The target is phosphopantetheine adenylyltransferase from the Terrabacteria group.

Target sequence: MTAAVYPGSFDPIHQGHLDVIERAGQIFDRVVVGVLDNSLKECLFSAEERAQLVRESLPAGSTVEVVHFSGLAVSLAVSQQAGVIVRGLRAVSDLDSEFQMALMNRRLEPRVHTVFLTTGFANVYLSSSLIKDVCAHGGSIEGLVAPSVAVALRRRLAPGADPSLGAFEEAG

Starting binder sequence: SSVLREIAEALEEGKSVEIKAEDPDGDELRFLVLSKGDVTIEEIRERIREALESSSFDNIIVQFSR

Folding the sequences together gives this model.
Amino acid sequence: MTAAVYPGSFDPIHQGHLDVIERAGQIFDRVVVGVLDNSLKECLFSAEERAQLVRESLPAGSTVEVVHFSGLAVSLAVSQQAGVIVRGLRAVSDLDSEFQMALMNRRLEPRVHTVFLTTGFANVYLSSSLIKDVCAHGGSIEGLVAPSVAVALRRRLAPGADPSLGAFEEAG
Amino acid sequence: SSVLREIAEALEEGKSVEIKAEDPDGDELRFLVLSKGDVTIEEIRERIREALESSSFDNIIVQFSR
């Protein structure tokens, strides 16, 4: 029985993240997505909103768990009784910094390992920041995020949007 | 570094390999690359379980097909 955590901001979750989650599900018996609850960072959505958007983006019947957390990824792994942190790998050139972080995590918690999963070629260039920028300028984000995430983004960012709206609130 | 080159070659060729390297301090680093298509998902699951139990690898990379 092998459990893994997949930590990130997910502000918002996009198809690249979902690809990693799906691949992790093929390898690990239990997958927990950890949404970083960092009140000091300017996120578009609250941690609870981001966690709910993750849940809504998962396929029907998914057994993937979603929590929010603060602090270190290794602390999340320990709290979830998981021996693995999953990271998506976009390019081999990122591995120097990723290896440094993975070695530090092993130093902090020797029983927690990092497993890198390659992302599909179509998703290599996706980022939450790029998707938010495209939406804010009226570009199409169809196919880059789940439908509920697209609705939430358009409510907050598309031209004419009300920036005070949350991910799930009606215009009022 | 030569480790990144070996990893890149394994990924490009779709191969599964164990790679040994030394850091500048002389400490051994061990990497496991597992490529779906070269090995099955069931083999990948087994190899990862074994690697975690033995703690014999510093980093594990799993490639899914393009």

All structures and binding outcomes described here are computed predictions, not measurements.

## Trial 1

In the binder variant with Arg49 to Asn and Phe64 to Asp, the predicted interaction with the target is weakened. Asn49 gains a hydrogen bond to target Thr2. Asp64 forms a salt bridge with target Arg23 but loses the ring's packing against target Ile27, suggesting that the polar gains do not repay the lost hydrophobic contact.

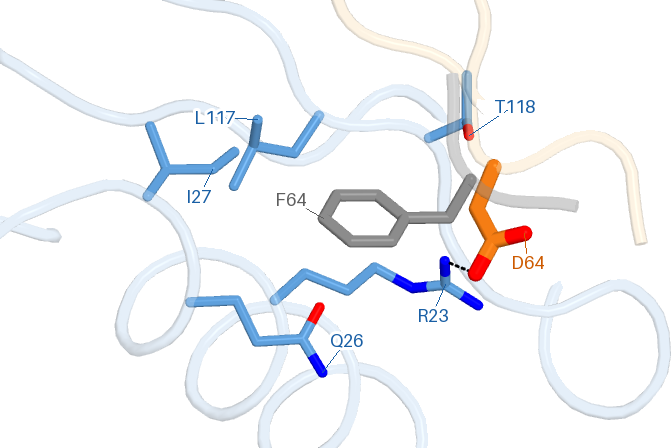
Phe64 to Asp near target Arg23 and Ile27, with the old side chain gray, the new one orange and target residues blue. Dashes in these pictures mark polar contacts in a single prediction; only those that persist from model to model count as bonds in the text.

## Trial 2

Owing to Ala21 to Ser, Ile48 to Arg, Asp58 to Pro and Gln63 to Glu, the modelled complex weakens sharply. No reliable binding arrangement emerges, so the new contacts are unknown. One possible cause is the charge introduced at binder position 48, beside the target's hydrophobic Ile27 and Phe28.

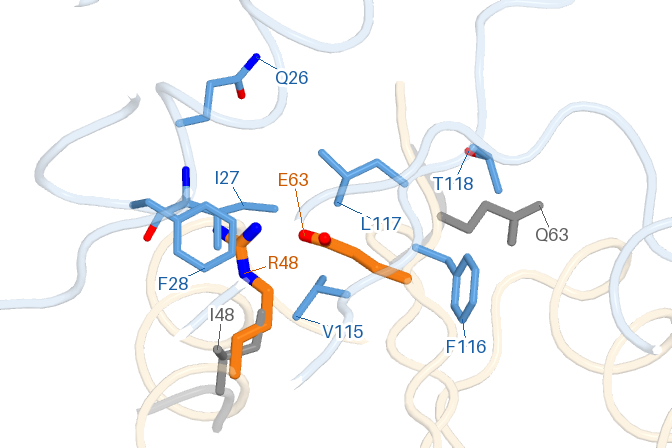
Ile48 to Arg and Gln63 to Glu, overlaid on the earlier pose near target Ile27, Phe28 and Thr118.

## Trial 3

The substitution pair Gln63 to Arg and Ser65 to Ile matches the best design so far in predicted binding. Arg63 only grazes target Thr118, where Gln63 packed, and Ile65 makes no lasting contact. Neither position appears critical, and the starting design is kept.

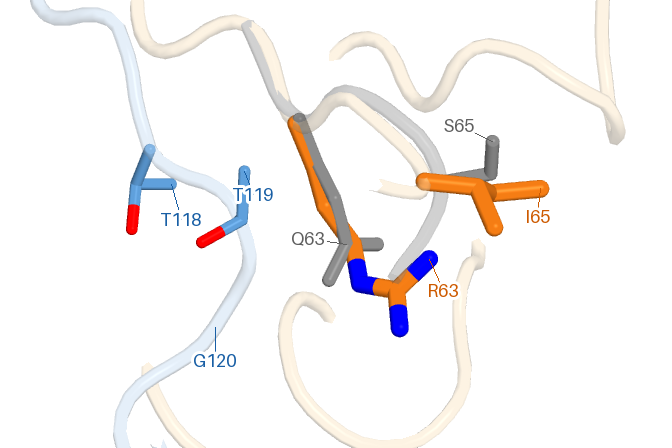
Gln63 to Arg and Ser65 to Ile near target Thr118, Thr119 and Gly120.

## Trial 4

In the variant with Leu52 to Ile, Ile60 to Val, Phe64 to Gln and Ser65 to Ala, the predicted interaction is weakened. Ile52 keeps the same partners, while Val60 adds a backbone hydrogen bond to target Thr114 but stops packing on target Val115. Gln64 loses both target Ile27 and the backbone bond to target Thr118. Reduced hydrophobic packing again offers a likely explanation.

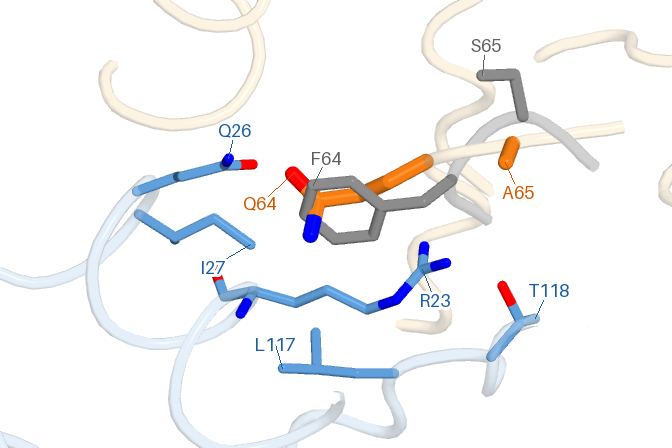
Phe64 to Gln and Ser65 to Ala near target Arg23, Ile27 and Thr118.

## Trial 5

With Ala8 to Glu, Ile41 to Thr, Asn59 to Ser and Ile60 to Arg, the modelled complex weakens greatly. The binder cannot be placed with confidence. Ala8 and Ile60 rested on target Val92 and Val115, respectively, so charges here may be costly, although no substitution is isolated.

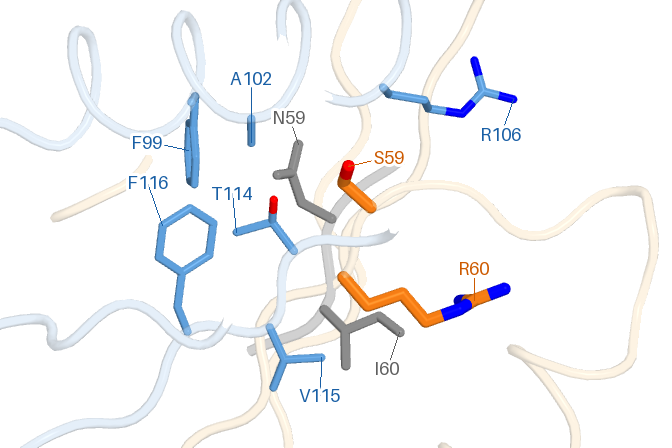
Ile60 to Arg and Asn59 to Ser near target Phe99, Val115 and Phe116.

## Trial 6

The set Ile7 to Leu, Ile48 to Met, Arg49 to Met and Asp58 to Asn falls far below the best design so far in predicted binding. Leu7 keeps target Leu95 and Phe99, and the methionines pack on target Val115 and Thr2. Asn58 loosens from target Leu103, and binder Arg45 loses its hydrogen bond to the backbone of target Gln26. These modest changes do not fully explain the drop.

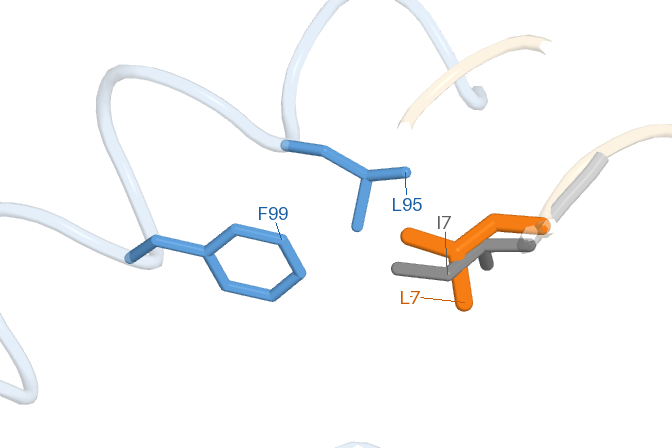
Ile7 to Leu near target Leu95 and Phe99.

## Trial 7

In the variant with Asn59 to Ala and Ser65 to Asn, the predicted interaction is strengthened. Ala59, in the binder's third strand, still packs on target Phe99 and Phe116, while Asn65 makes only glancing contacts. Binder Ile60 gains a backbone hydrogen bond to target Thr114, and binder Leu4 reaches target Phe99. Replacing a polar amide beside two aromatic rings may let the strands pair more closely. Both substitutions are carried forward.

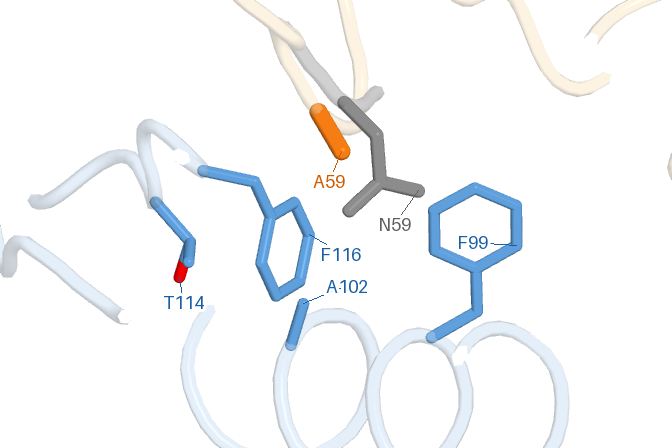
Asn59 to Ala near target Phe99, Thr114 and Phe116.

## Trial 8

Owing to Leu4 to Val, Ile7 to Val, Glu12 to Arg and Ile48 to Val, the modelled complex strengthens. In the binder's first helix, Val4 adds target Asp96 to its contacts with Leu95 and Phe99, Val7 keeps Phe99, and Arg12 stays clear of the target. In the second helix, Val48 packs against target Ile27 and Phe28, which Ile48 only brushed. Smaller side chains may seat both helices more snugly, though the credit cannot be divided. This variant becomes the best design so far.

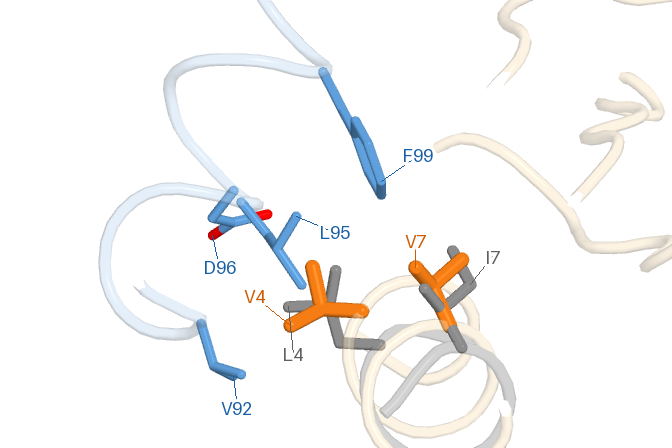
Leu4 to Val and Ile7 to Val near target Leu95, Asp96 and Phe99.

## Trial 9

The pair Ile41 to Met and Ser55 to Asn is level with the best design so far in predicted binding. Met41 still packs on target Gln26. Asn55 keeps the serine's hydrogen bonds to target Arg106 and His113, and its added packing on His113 brings no evident gain. Neither is adopted.

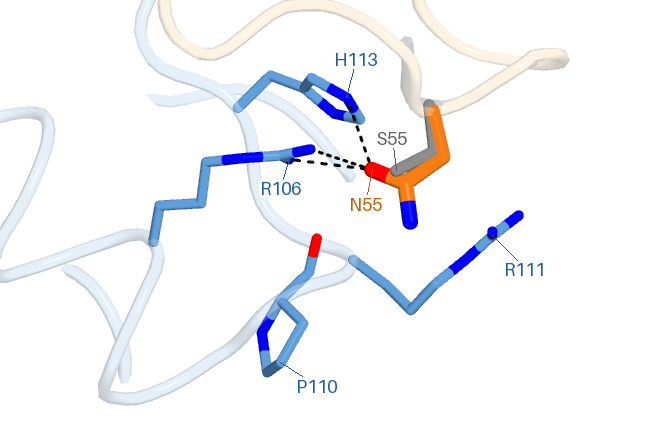
Ser55 to Asn near target Arg106 and His113.

## Trial 10

In the variant with Lys36 to Ile, Arg45 to Lys, Asp58 to Glu and Ile60 to Phe, the predicted interaction is weakened. Glu58 keeps a salt bridge with target Arg106, and Phe60 adds packing on target His113. However, Lys45 loses the salt bridge to target Asp29 and the hydrogen bonds to the backbone of target Gln26 and Ile27, a network that arginine's branched tip can span. This may account for the decline, together with binder Val48 leaving target Ile27 and Phe28.

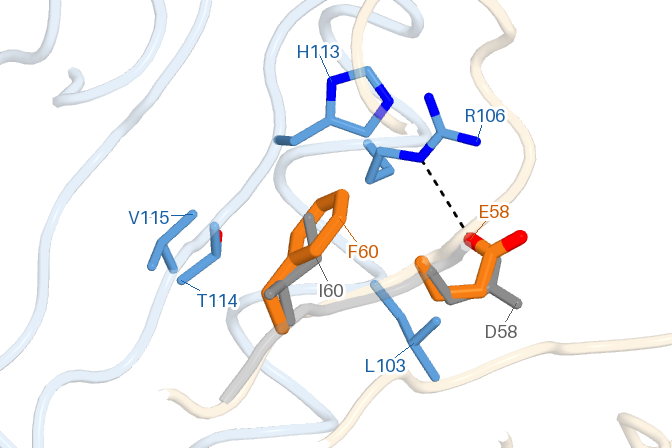
Ile60 to Phe and Asp58 to Glu near target Arg106, His113 and Val115.

## Trial 11

With Leu11 to Ser, Leu29 to Glu, Ile44 to Phe and Phe64 to Tyr, the modelled complex weakens sharply. Tyr64 adds hydrogen bonds to target Arg23 and Gln26 but loses the backbone bond to target Thr118. Phe44 gives up the isoleucine's contact with target Ile27, and Glu29 puts a charge against target Leu103. Disrupted hydrophobic packing probably outweighs the new bonds.

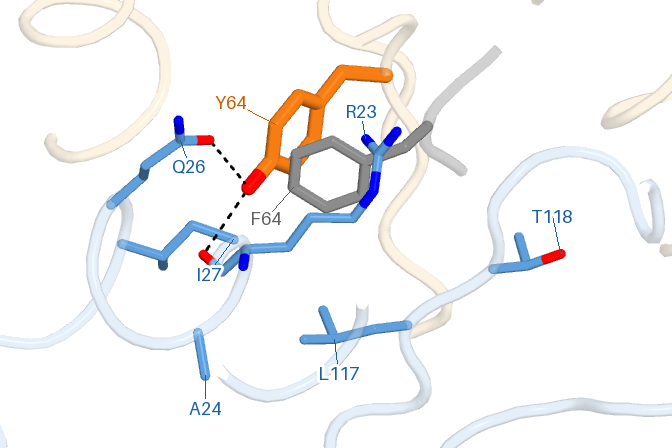
Phe64 to Tyr near target Arg23, Gln26 and Thr118.

## Trial 12

The pair Ser56 to Lys and Ile61 to Val matches the best design so far in predicted binding. Binder position 56 stays off the interface, and Val61 covers target Phe99 and Phe116 as isoleucine does, so either branched side chain seems adequate. The pair is not retained.

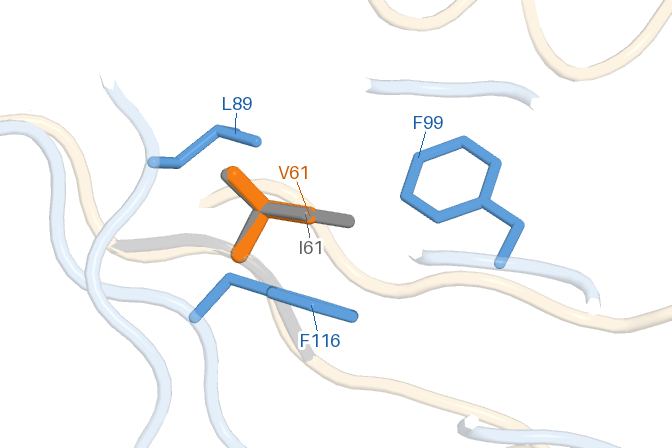
Ile61 to Val near target Phe99 and Phe116.

## Trial 13

In the variant with Leu11 to Met, Lys36 to Glu, Leu52 to Asn and Arg66 to Ile, the predicted interaction is weakened. Met11 gains packing on target Leu89, and Ile66 on target Gly120 and Phe121. Polar Asn52 loses target Val84, while binder Ile41 and Val62 leave target Gln26 and Ile27, respectively. Peripheral gains apparently cannot offset these central losses.

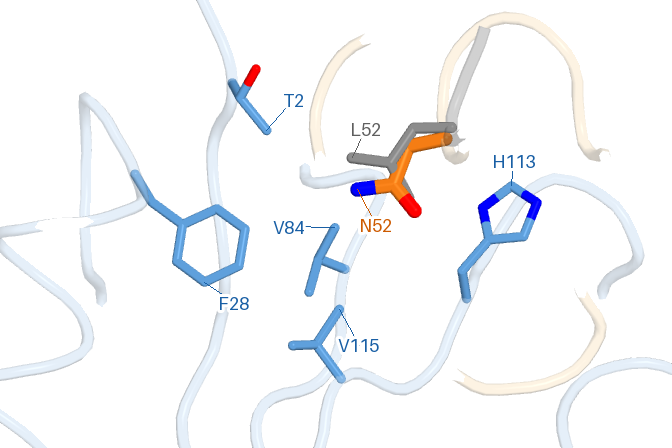
Leu52 to Asn near target Val84 and His113.

## Trial 14

With Ser55 to Asn and Ile61 to Val, the modelled complex holds about as well as before. Asn55 again bonds to target Arg106 and His113, and Val61 keeps both aromatic partners. The substitutions appear tolerated but are not carried forward.

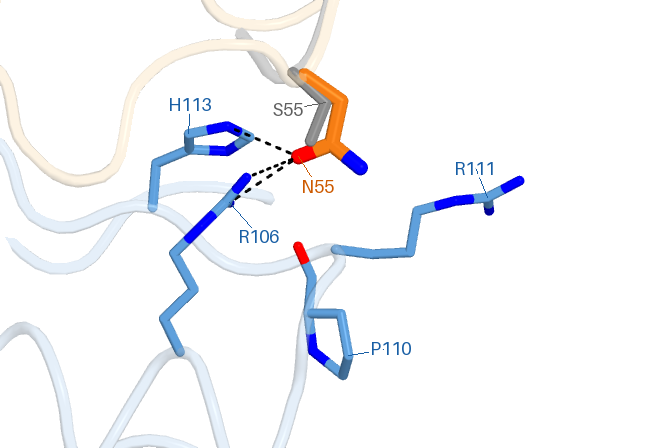
Ser55 to Asn beside target Arg106, Pro110 and His113.

## Trial 15

The pair Val4 to Ile and Leu11 to Tyr underperforms the best design so far in predicted binding. Tyr11 reaches target Gly120 and Phe121, but binder Ile4 and Val7 both lose target Phe99. The added bulk may lift the first helix off that ring.

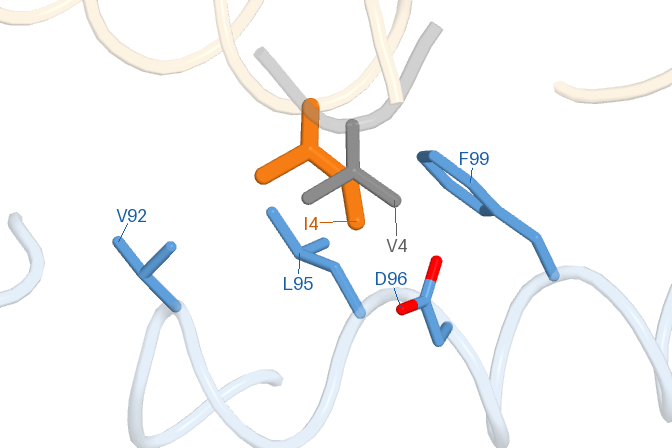
Val4 to Ile near target Leu95, Asp96 and Phe99.

## Trial 16

In the variant with Arg45 to Tyr and Ile61 to Met, the predicted interaction is greatly weakened. Met61 keeps its aromatic partners and adds target Leu89. Tyr45 hydrogen-bonds to target Asp29 but lacks the salt bridge and the bonds to the target backbone. As in trial 10, losing the arginine's network is the likelier cause.

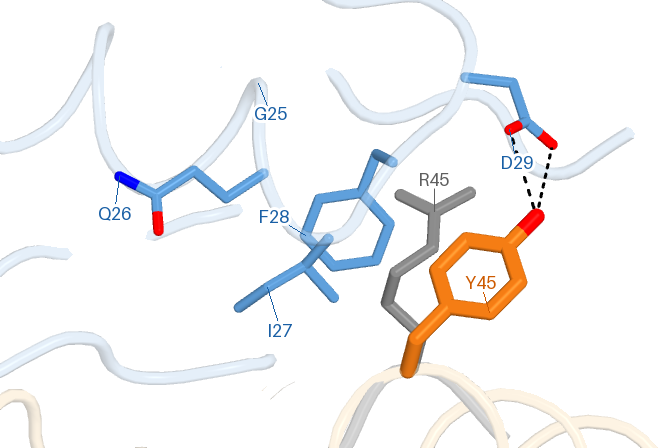
Arg45 to Tyr near target Gln26, Ile27 and Asp29.

## Trial 17

Owing to Val48 to Arg and Val62 to Lys, the modelled complex weakens sharply. No dependable pose is found. Both valines packed on target Ile27, with Val48 also meeting target Phe28 and Val62 target Leu117. Long, charged side chains probably cannot be buried in this patch.

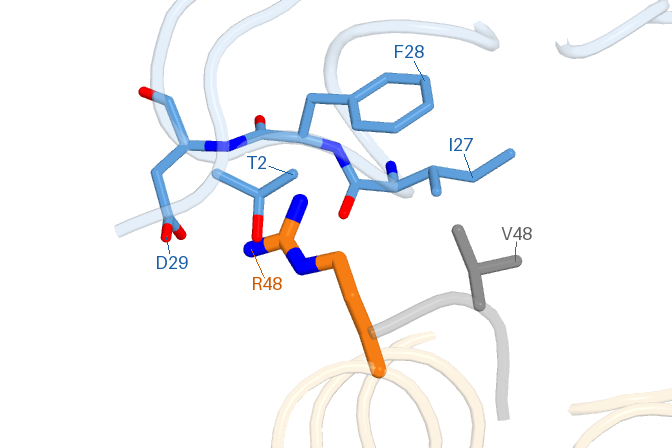
Val48 to Arg, overlaid on the earlier pose near target Ile27 and Phe28.

## Final design

The best design overall comes from trial 8 and carries Leu4 to Val, Ile7 to Val, Glu12 to Arg, Ile48 to Val, Asn59 to Ala and Ser65 to Asn. It is predicted to bind better than the starting design, with a confidently modelled interface.

Final binder sequence: SSVVREVAEALREGKSVEIKAEDPDGDELRFLVLSKGDVTIEEIRERVREALESSSFDAIIVQFNR

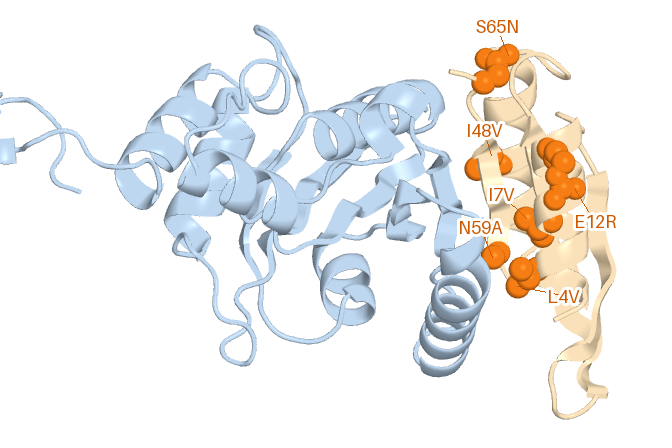
The final complex, with the target pale blue, the binder pale orange and the changed side chains as orange spheres.

The predictions favor a binder whose third strand pairs through its backbone with target Thr114, Phe116 and Thr118, flanked by two hydrophobic patches. Around target Phe99 and Phe116, they favor compact nonpolar residues: binder Val4, Val7, Ala59 and Ile or Val at 61. Around target Ile27, they favor binder Ile44, Val48, Val62 and Phe64, with Leu52 and Ile60 covering target Val84 and Val115 nearby.

At the edges, the predictions favor binder Arg45 against target Asp29 and the adjoining backbone, Ser or Asn at 55 against target Arg106 and His113, and an acidic residue at 58 against Arg106. They disfavor charges in the hydrophobic patches, added bulk in the first helix, and trading central packing for peripheral contacts. Because every trial combines substitutions, these preferences remain inferences.